The target was small ribosomal subunit protein bS6 from Desulfuromonadales.

Target sequence: MRTYENIMIVHPDKVADEYNAVVEKFKGVLTDLNANLLKVDEWGVRKLAYPVKKQGRGSYVLTVFEADPTIIDEYERRLRLDEAVIKFQTVLLEKGFVEEAAAAAEEGANAEEEE

Starting binder: GAELEKKLEEAKKFLNKDEPPDLKELALFFGYLMSRLMRANDDEEKIIKEFIQMFTDKMRANGLGMKEAMDIAEALQ

Co-folded model of the target and the binder:
């Protein structure tokens, strides 16, 4: 089991029930793939600094989940197939899902300590 | 393209600095990579995603989250 962060960018024309259906769909896909959903953070519509084609905006959804690494290819395959999803990115969290206290302690640690 | 190659060269030099990164610059690179990803073709997407992983690792090591980085990038652009 590893911890992942995924950003899903939903087409800005998907609003209200259509947008919610996309978010719920991919939460369900994670459950179907036996992932443990830790966080869903909906950033809302974001306007990009560089316009792309005809779409300068997208709805950003961050999910954090624990999963066997073997399911990531299938999760991304399902994201790629959905016309409502413009793009996505999955990143590995090497230290797992870290709460505020652990991050603060790390910032104060001796930087020269290596193993 | 050529513009992407130049920007990725700049990003690589930024990542290779031996000093703590400027968080505003870090956020601007992340914002660029995310926005560029939206218009990437299959070949470009592969290299852009590699850089996003490297930048998110750097951001996390410096206490900067992805949402915060996007907020900063949008505010500065």
């Amino acid at each position: 089991m590893r911890t992942y962060e995924n950003i899903m960018i939903v087409h800005p024309d998907k609003v209200a029930d259509e947008y919610n259906a996309v978010v719920e769909k991919f939460k369900g896909v994670l459950t179907d793939l036996n992932a443990n959903l830790l966080k869903v953070d909906e950033w809302g519509v974001r306007k990009l600094a560089y316009p792309v084609k005809k779409q300068g905006r997208g709805s950003y959804v961050l999910t954090v989940f624990e999963a066997d690494p073997t399911i990531i290819d299938e999760y991304e395959r399902r994201l790629r197939l959905d016309e409502a999803v413009i793009k996505f990115q999955t990143v590995l969290l090497e230290k797992g899902f870290v709460e505020e206290a652990a991050a603060a302690a790390e910032e104060g640690a001796n930087a020269e300590e290596e193993e | 393209g050529a513009e992407l190659e130049k920007k990725l060269e700049e990003a690589k030099k930024f990542l290779n600095k031996d000093e703590p990164p400027d968080l505003k610059e870090l956020a601007l690179f992340f914002g660029y990579l995310m926005s560029r990803l939206m218009r990437a073709n299959d070949d470009e997407e592969k290299i852009i995603k590699e850089f996003i992983q490297m930048f998110t690792d750097k951001m996390r090591a410096n206490g900067l989250g992805m949402k915060e980085a996007m907020d900063i990038a949008e505010a500065l652009q």

All structures and binding outcomes described here were computed predictions, not measurements.

The first variant was R39→L + K49→Y. In the starting binder, R39 grazed target Y50 and P51, while K49 hydrogen-bonded to target Q89 and the F88 backbone. Predicted binding was greatly reduced. L39 made no steady contact, and Y49 lay against Q89 without either hydrogen bond. Binder A40 also lost its backbone bond to target K87, so weaker polar anchoring probably contributed.

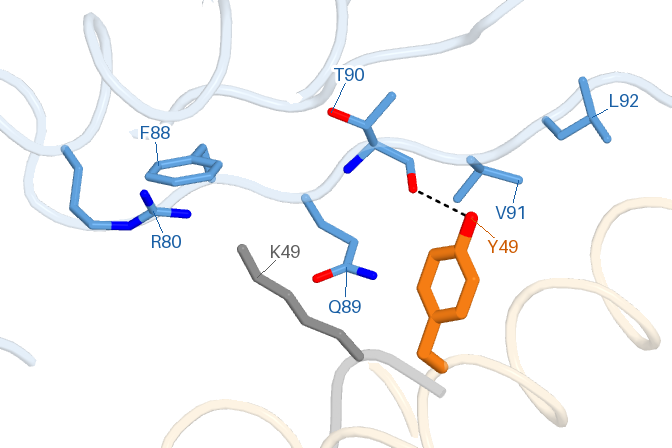
K49→Y beside target R80, F88 and Q89, with the old side chain gray, the new one orange and target residues blue. The close-ups each come from a single predicted structure, whose polar contacts are dashed; the discussion ignores those that don't recur across predictions.

R60→V + K67→W + M70→L replaced the salt-bridge partners of target E5 and D41, respectively, and a methionine resting on target W43 and Y60. The variant came out far behind the starting design in the prediction. It could not be placed reliably on the target, perhaps because two charge pairs disappeared together.

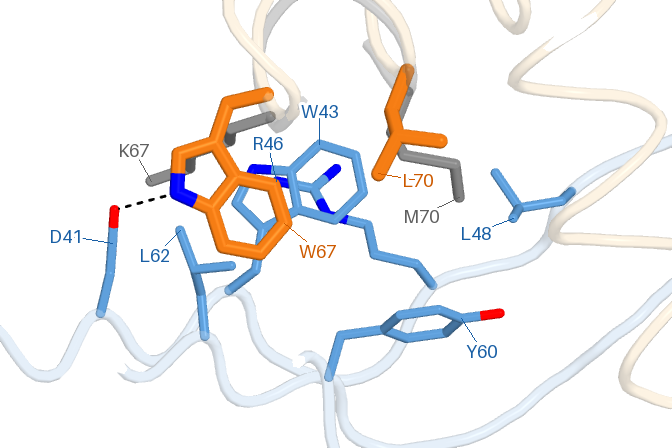
K67→W and M70→L near target D41, W43, R46 and Y60.

A40→E + E45→K + Q53→R changed A40, bonded through its backbone to target K87; E45, paired with target R80 and K87; and Q53, which touched target V91 and hydrogen-bonded to the L92 backbone. By the model, this variant was much less likely to bind. The binder shifted and lost those polar links. K45 put a positive charge beside K87, making repulsion a plausible contributor.

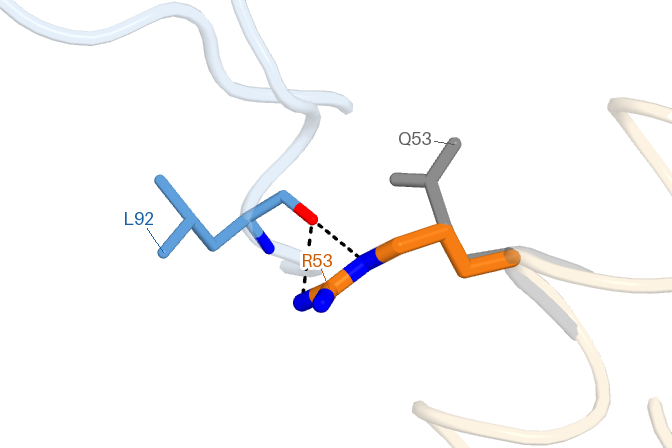
Q53→R beside target L92, with the old binder laid onto the new pose.

In A40→Q + D71→F, the alanine at target K87 was exchanged along with an aspartate salt-bridged to target R46. The pair was predicted to be very damaging. F71 lay against R46 but could not balance its charge, and Q40 only brushed K87. Loosening both points may explain why the binder moved and lost contacts with target I7, L48 and Y50.

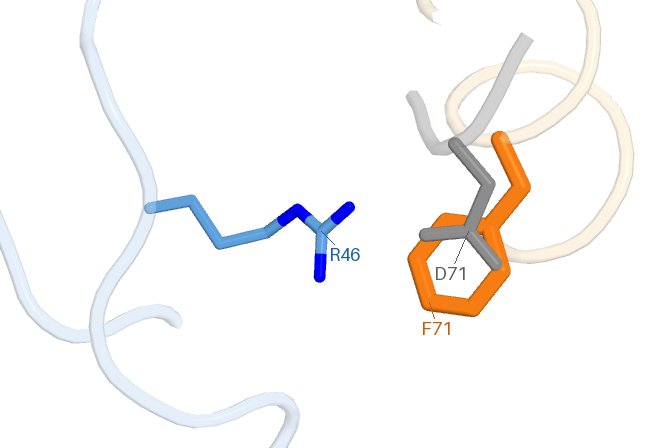
D71→F beside target R46.

A40→K + I52→V + Q53→D altered residues that contacted target K87, Q89 and the V91–L92 stretch, respectively. The result was a much poorer predicted binder. In a shifted pose, V52 reached V91, but K40 had no steady partner and D53 lacked the hydrogen bond to L92. Aspartate is shorter than glutamine and has no side-chain amide, which may have suited that strand poorly.

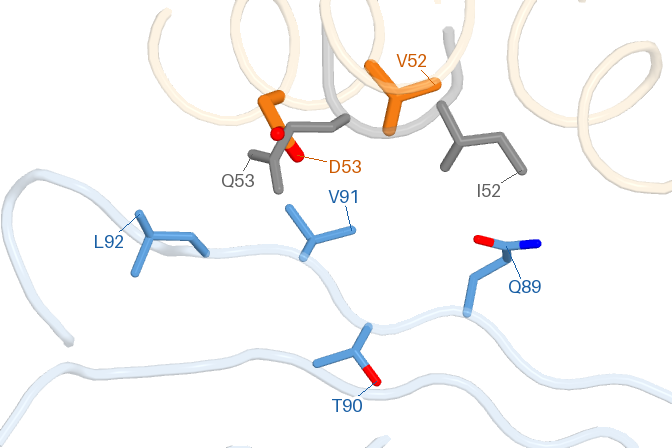
Q53→D and I52→V along target Q89, T90, V91 and L92.

Y32→M + R39→E replaced a tyrosine packed against target Y50 and an arginine at the fringe of target Y50 and P51. Predicted binding was essentially unchanged, and the starting design remained the running best. M32 still covered Y50, while E39 skimmed target V52 and K53. This loop seemed to accept a nonaromatic partner and a nearby charge reversal.

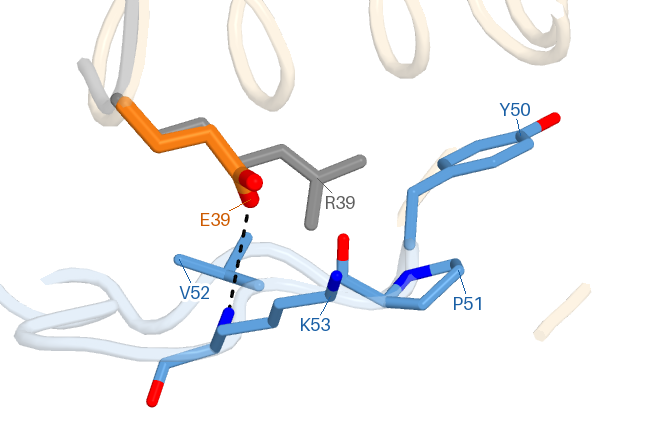
R39→E near target Y50, P51, V52 and K53.

K49→Y + M70→R + E74→N removed the lysine bonded to target F88 and Q89, the methionine on target W43 and Y60, and a glutamate paired with target R46. This variant fell far behind in the prediction. No dependable pose emerged. Placing a charge on the aromatic patch while giving up polar anchors on either side was a possible cause.

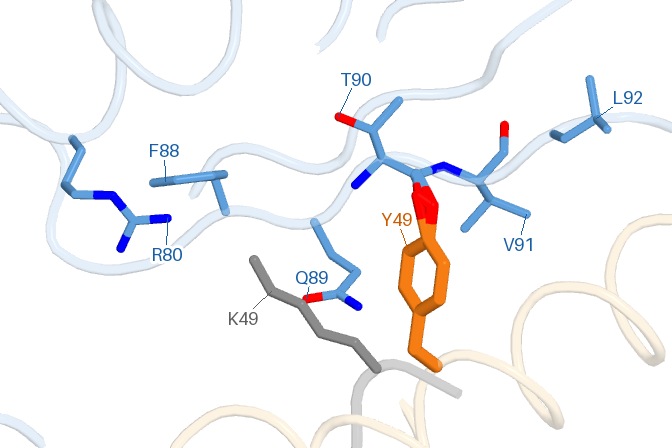
K49→Y near target R80 and the strand from F88 to L92.

Before L37→R + R60→L, binder L37 rested on target K87, and R60 paired with target E5 and touched L93. The substitutions were predicted to be severely damaging. The model found no convincing arrangement for the complex. R37 may have been repelled by K87, and leucine could not have kept the salt bridge.

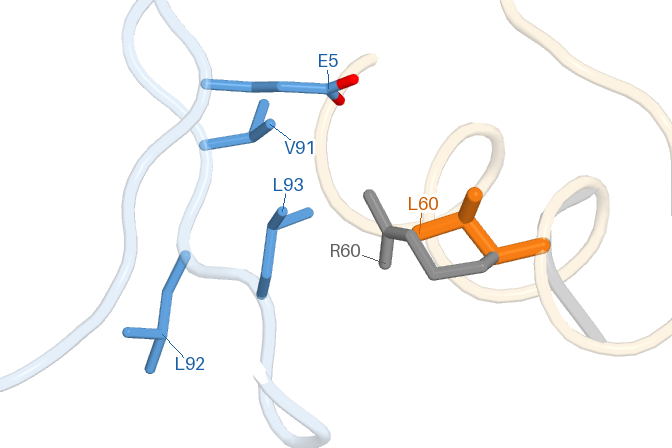
R60→L near target E5 and L93, with the variant laid onto the earlier design's pose.

M34→I + T56→V changed a methionine lying on target I7 and a threonine just within reach of target V91. Predicted binding improved, and this variant became the running best. I34 settled against target L48 and Y60, while V56 packed against V91. Trading threonine's hydroxyl for a methyl plausibly suited that nonpolar neighbour, although neither substitution was tested alone.

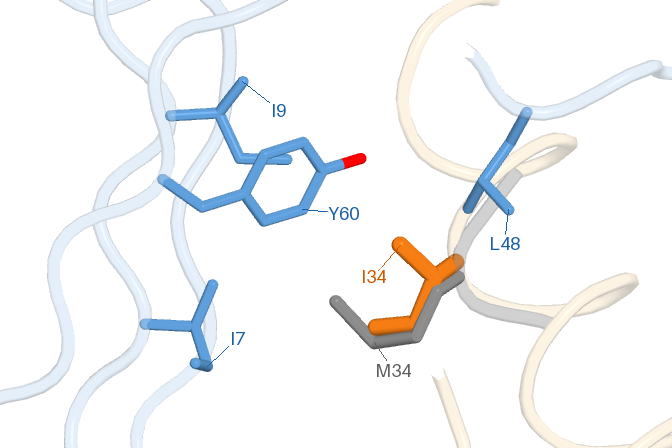
M34→I among target I7, I9, L48 and Y60.

K49→R + R60→T + K67→L was made on that new background, where K49 bonded to target F88 and Q89, R60 met target L93 and E99, and K67 met target D41 and W43. The model rated it much less likely to bind. R49 still hydrogen-bonded to both partners and L67 still touched W43, but T60 had no steady contact. The lost salt bridges to E99 and D41 seemed the likelier cause.

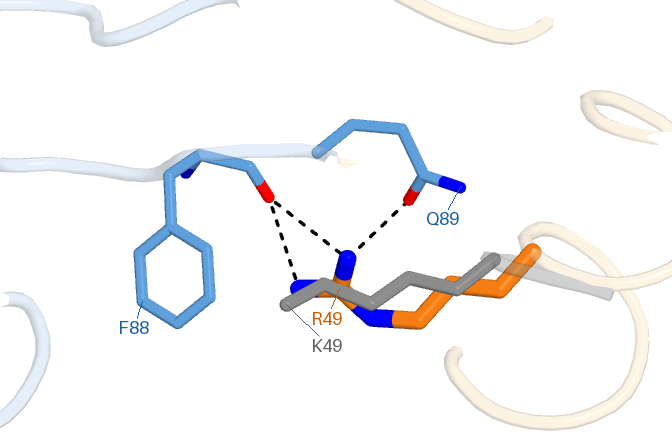
K49→R beside target F88 and Q89.

F30→Y + R36→A involved two binder residues with no lasting target contact. The variant came out behind in the prediction. Neither replacement engaged the target, so the contacts did not explain the decline.

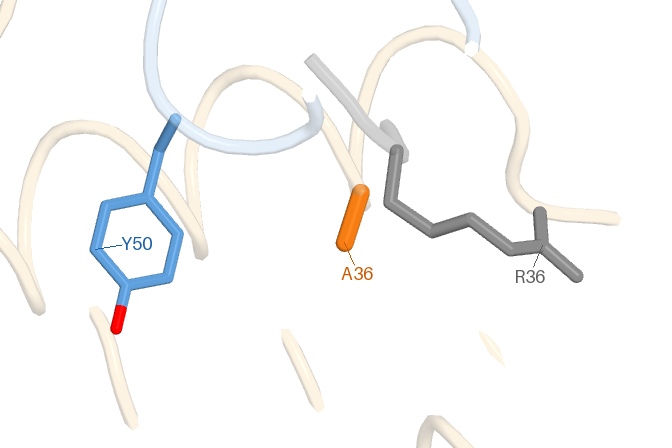
R36→A near target Y50.

K49→M + E74→Q neutralized the lysine at target F88 and Q89 and a glutamate that paired with target R46 and touched L48. Predicted binding was sharply reduced. M49 kept only its packing against Q89, and Q74 bonded to the target K47 backbone as the binder shifted. That new bond apparently could not replace the salt bridge and the lysine's hydrogen bonds.

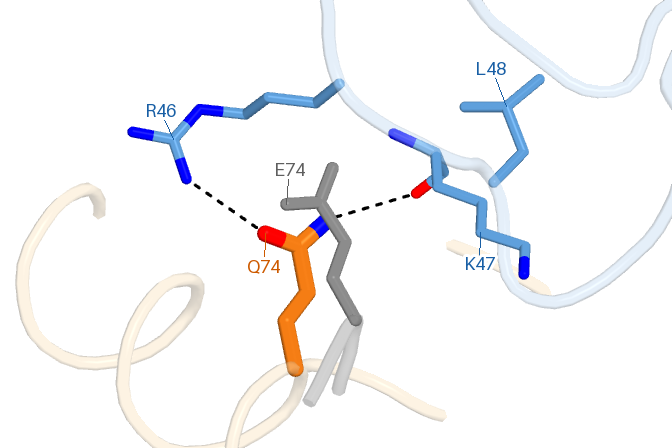
E74→Q beside target R46, K47 and L48.

In S35→A + R36→A + M66→Q, the serine had touched target L48 and bonded to the Y50 backbone, the arginine had no steady partner, and the methionine lay against target E5, I7 and W43. The combination was predicted to be advantageous and became the running best. Both alanines packed against Y50, and A35 kept L48. Q66 retained I7 and W43 while hydrogen-bonding to target E5 and Q89. An amide probably suited this partly polar site, though the alanines may have shared the credit.

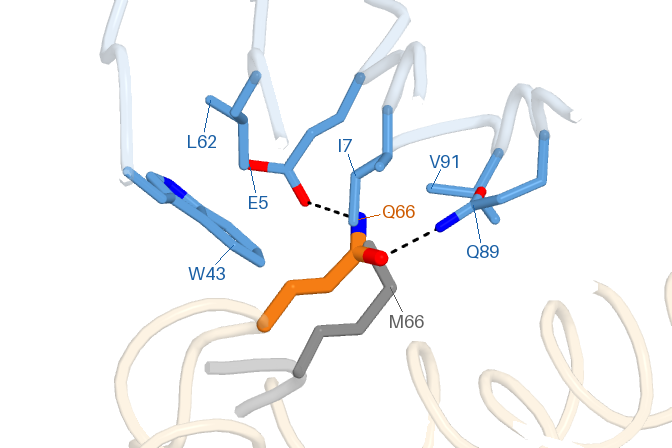
M66→Q among target E5, I7, W43 and Q89.

P20→R + E45→W replaced a loop proline without steady target contact and a glutamate salt-bridged to target R80. This gave a poorer predicted binder. W45 packed against target R80 and F88 and bonded to the F88 backbone, while binder K49 lost its own bond there. The added packing seemingly did not repay the disturbed polar network.

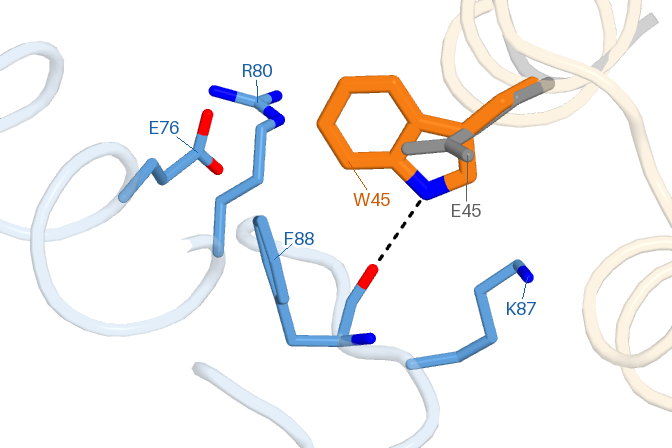
E45→W near target E76, R80, K87 and F88.

G31→I + E74→W enlarged a glycine that scarcely reached target L48 and the glutamate at target R46 and L48. By the model, binding became far less likely. I31 reached L48, and W74 lay on target R46 and K47 without the salt bridge. Binder I34 lost its contacts with target L48 and Y60, suggesting that the extra bulk upset existing packing.

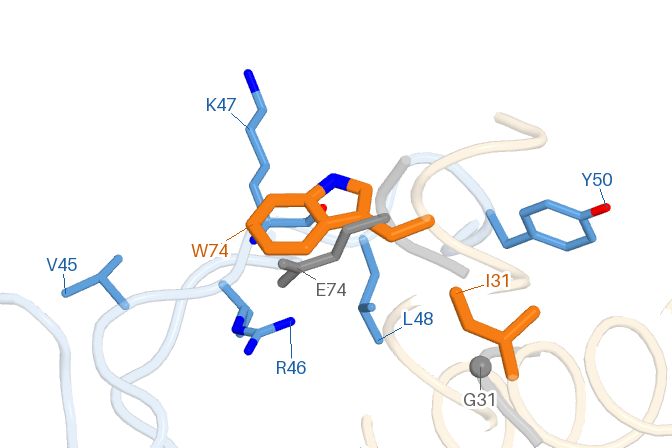
E74→W and G31→I near target R46, K47, L48 and Y50.

Y32→R + M38→R exchanged the tyrosine on target Y50 and a methionine nestled among target I9, G56 and I86. Predicted binding dropped steeply. The variant had no reliable pose. Since position 32 had accepted methionine, a charge in the nonpolar site around position 38 was the stronger suspect, but R32 could also have contributed.

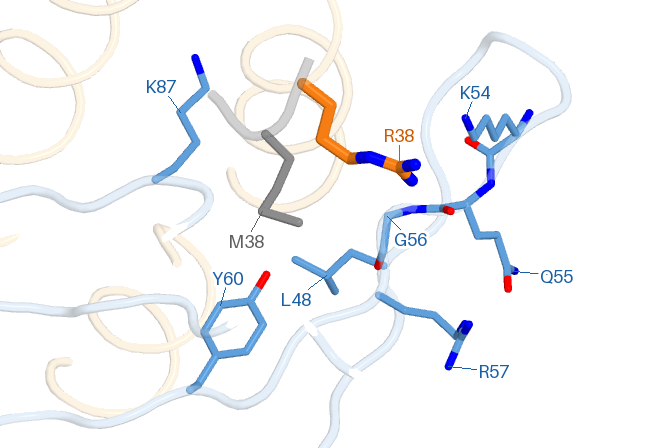
M38→R near target L48, G56, Y60 and K87, with the variant laid onto the earlier design's pose.

L37→I + A61→S + K67→R altered a leucine on target K87 and Q89, an alanine with no steady partner, and the lysine at target D41 and W43. The variant came out far behind in the prediction. R67 preserved the salt bridge, but I37 only grazed its partners, and binder I34 and A35 left target L48 as the pose shifted. Isoleucine's branching near the backbone may have changed how the second helix sat.

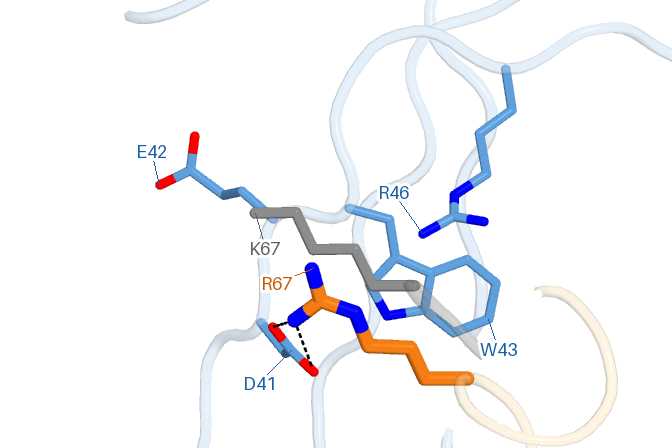
K67→R beside target D41, W43 and R46.

L23→K + F29→Y + I47→V changed three binder residues that made no consistent contact with the target. The substitutions were predicted to be tolerated, with no clear gain, and were not carried forward. The new side chains also stayed out of the interface, which probably explained the neutral result.

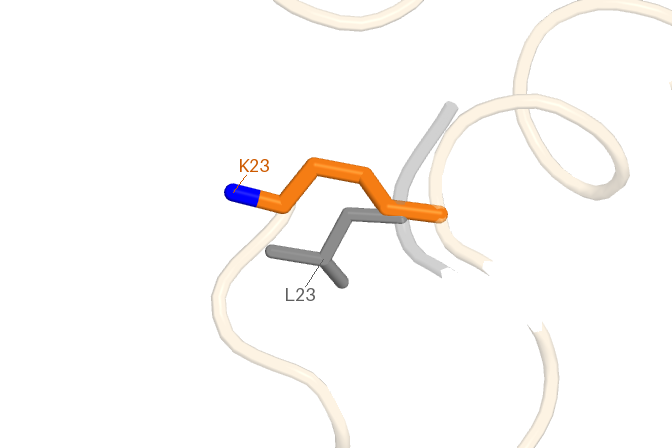
L23→K, with no target residue close enough to be drawn.

I34→M + G65→S restored methionine where isoleucine had touched target L48 and Y60, and replaced a loop glycine with no steady partner. The variant came out ahead in the prediction and became the running best. M34 packed against target I7 and Q89, binder L37 gained a backbone hydrogen bond to target K87, and S65 made no lasting contact. Both directions of the exchange at position 34 had accompanied gains, so the preference there may have depended on its neighbours, or the partner substitutions may have mattered more.

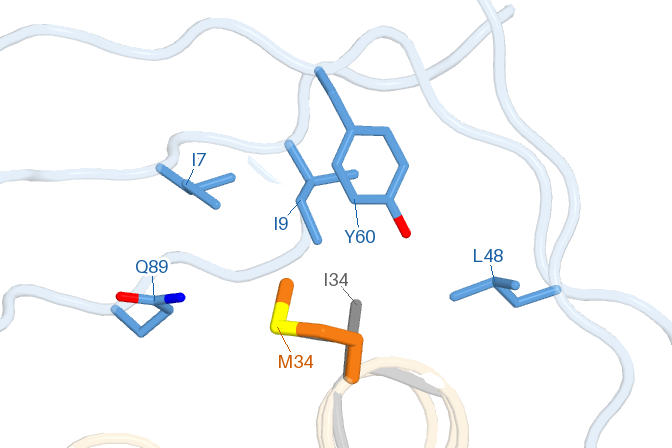
I34→M among target I7, L48, Y60 and Q89.

That variant was the best overall and a far better predicted binder than the start. It carried S35→A + R36→A + T56→V + G65→S + M66→Q.

Final binder: GAELEKKLEEAKKFLNKDEPPDLKELALFFGYLMAALMRANDDEEKIIKEFIQMFVDKMRANGLSQKEAMDIAEALQ

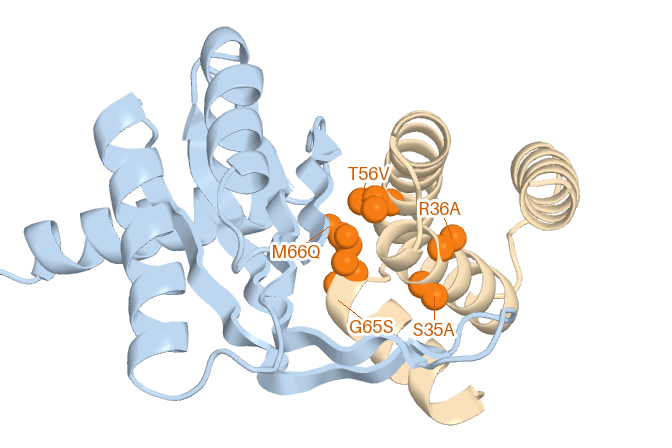
The final complex, with the target pale blue, the binder pale orange and the side chains that differ from the start as orange spheres.

The predictions favored a binder that covered the target's strands with nonpolar side chains: M38 at target I9 and I86, methionine or isoleucine at 34, L37 along target K87 and Q89, V56 on target V91, and M70 on target W43, L48 and Y60. Alanines at 35 and 36 fitted against target Y50, and Q66 combined packing with hydrogen bonds to target E5 and Q89.

Around that core, they favored keeping the polar anchors. Binder A40 bonded through its backbone to target K87, while K49 and Q53 bonded to the backbones of target F88 and L92. E45 sat by the target's basic R80 and K87, R60 reached target L93, K67 paired with target D41, and D71 and E74 paired with target R46.

The predictions disfavored removing or reversing those charges, putting arginine at 37, 38 or 70, placing isoleucine at 37, and adding bulk at 31, 40 or 74. Because every variant combined substitutions, these preferences were inferences from groups of changes.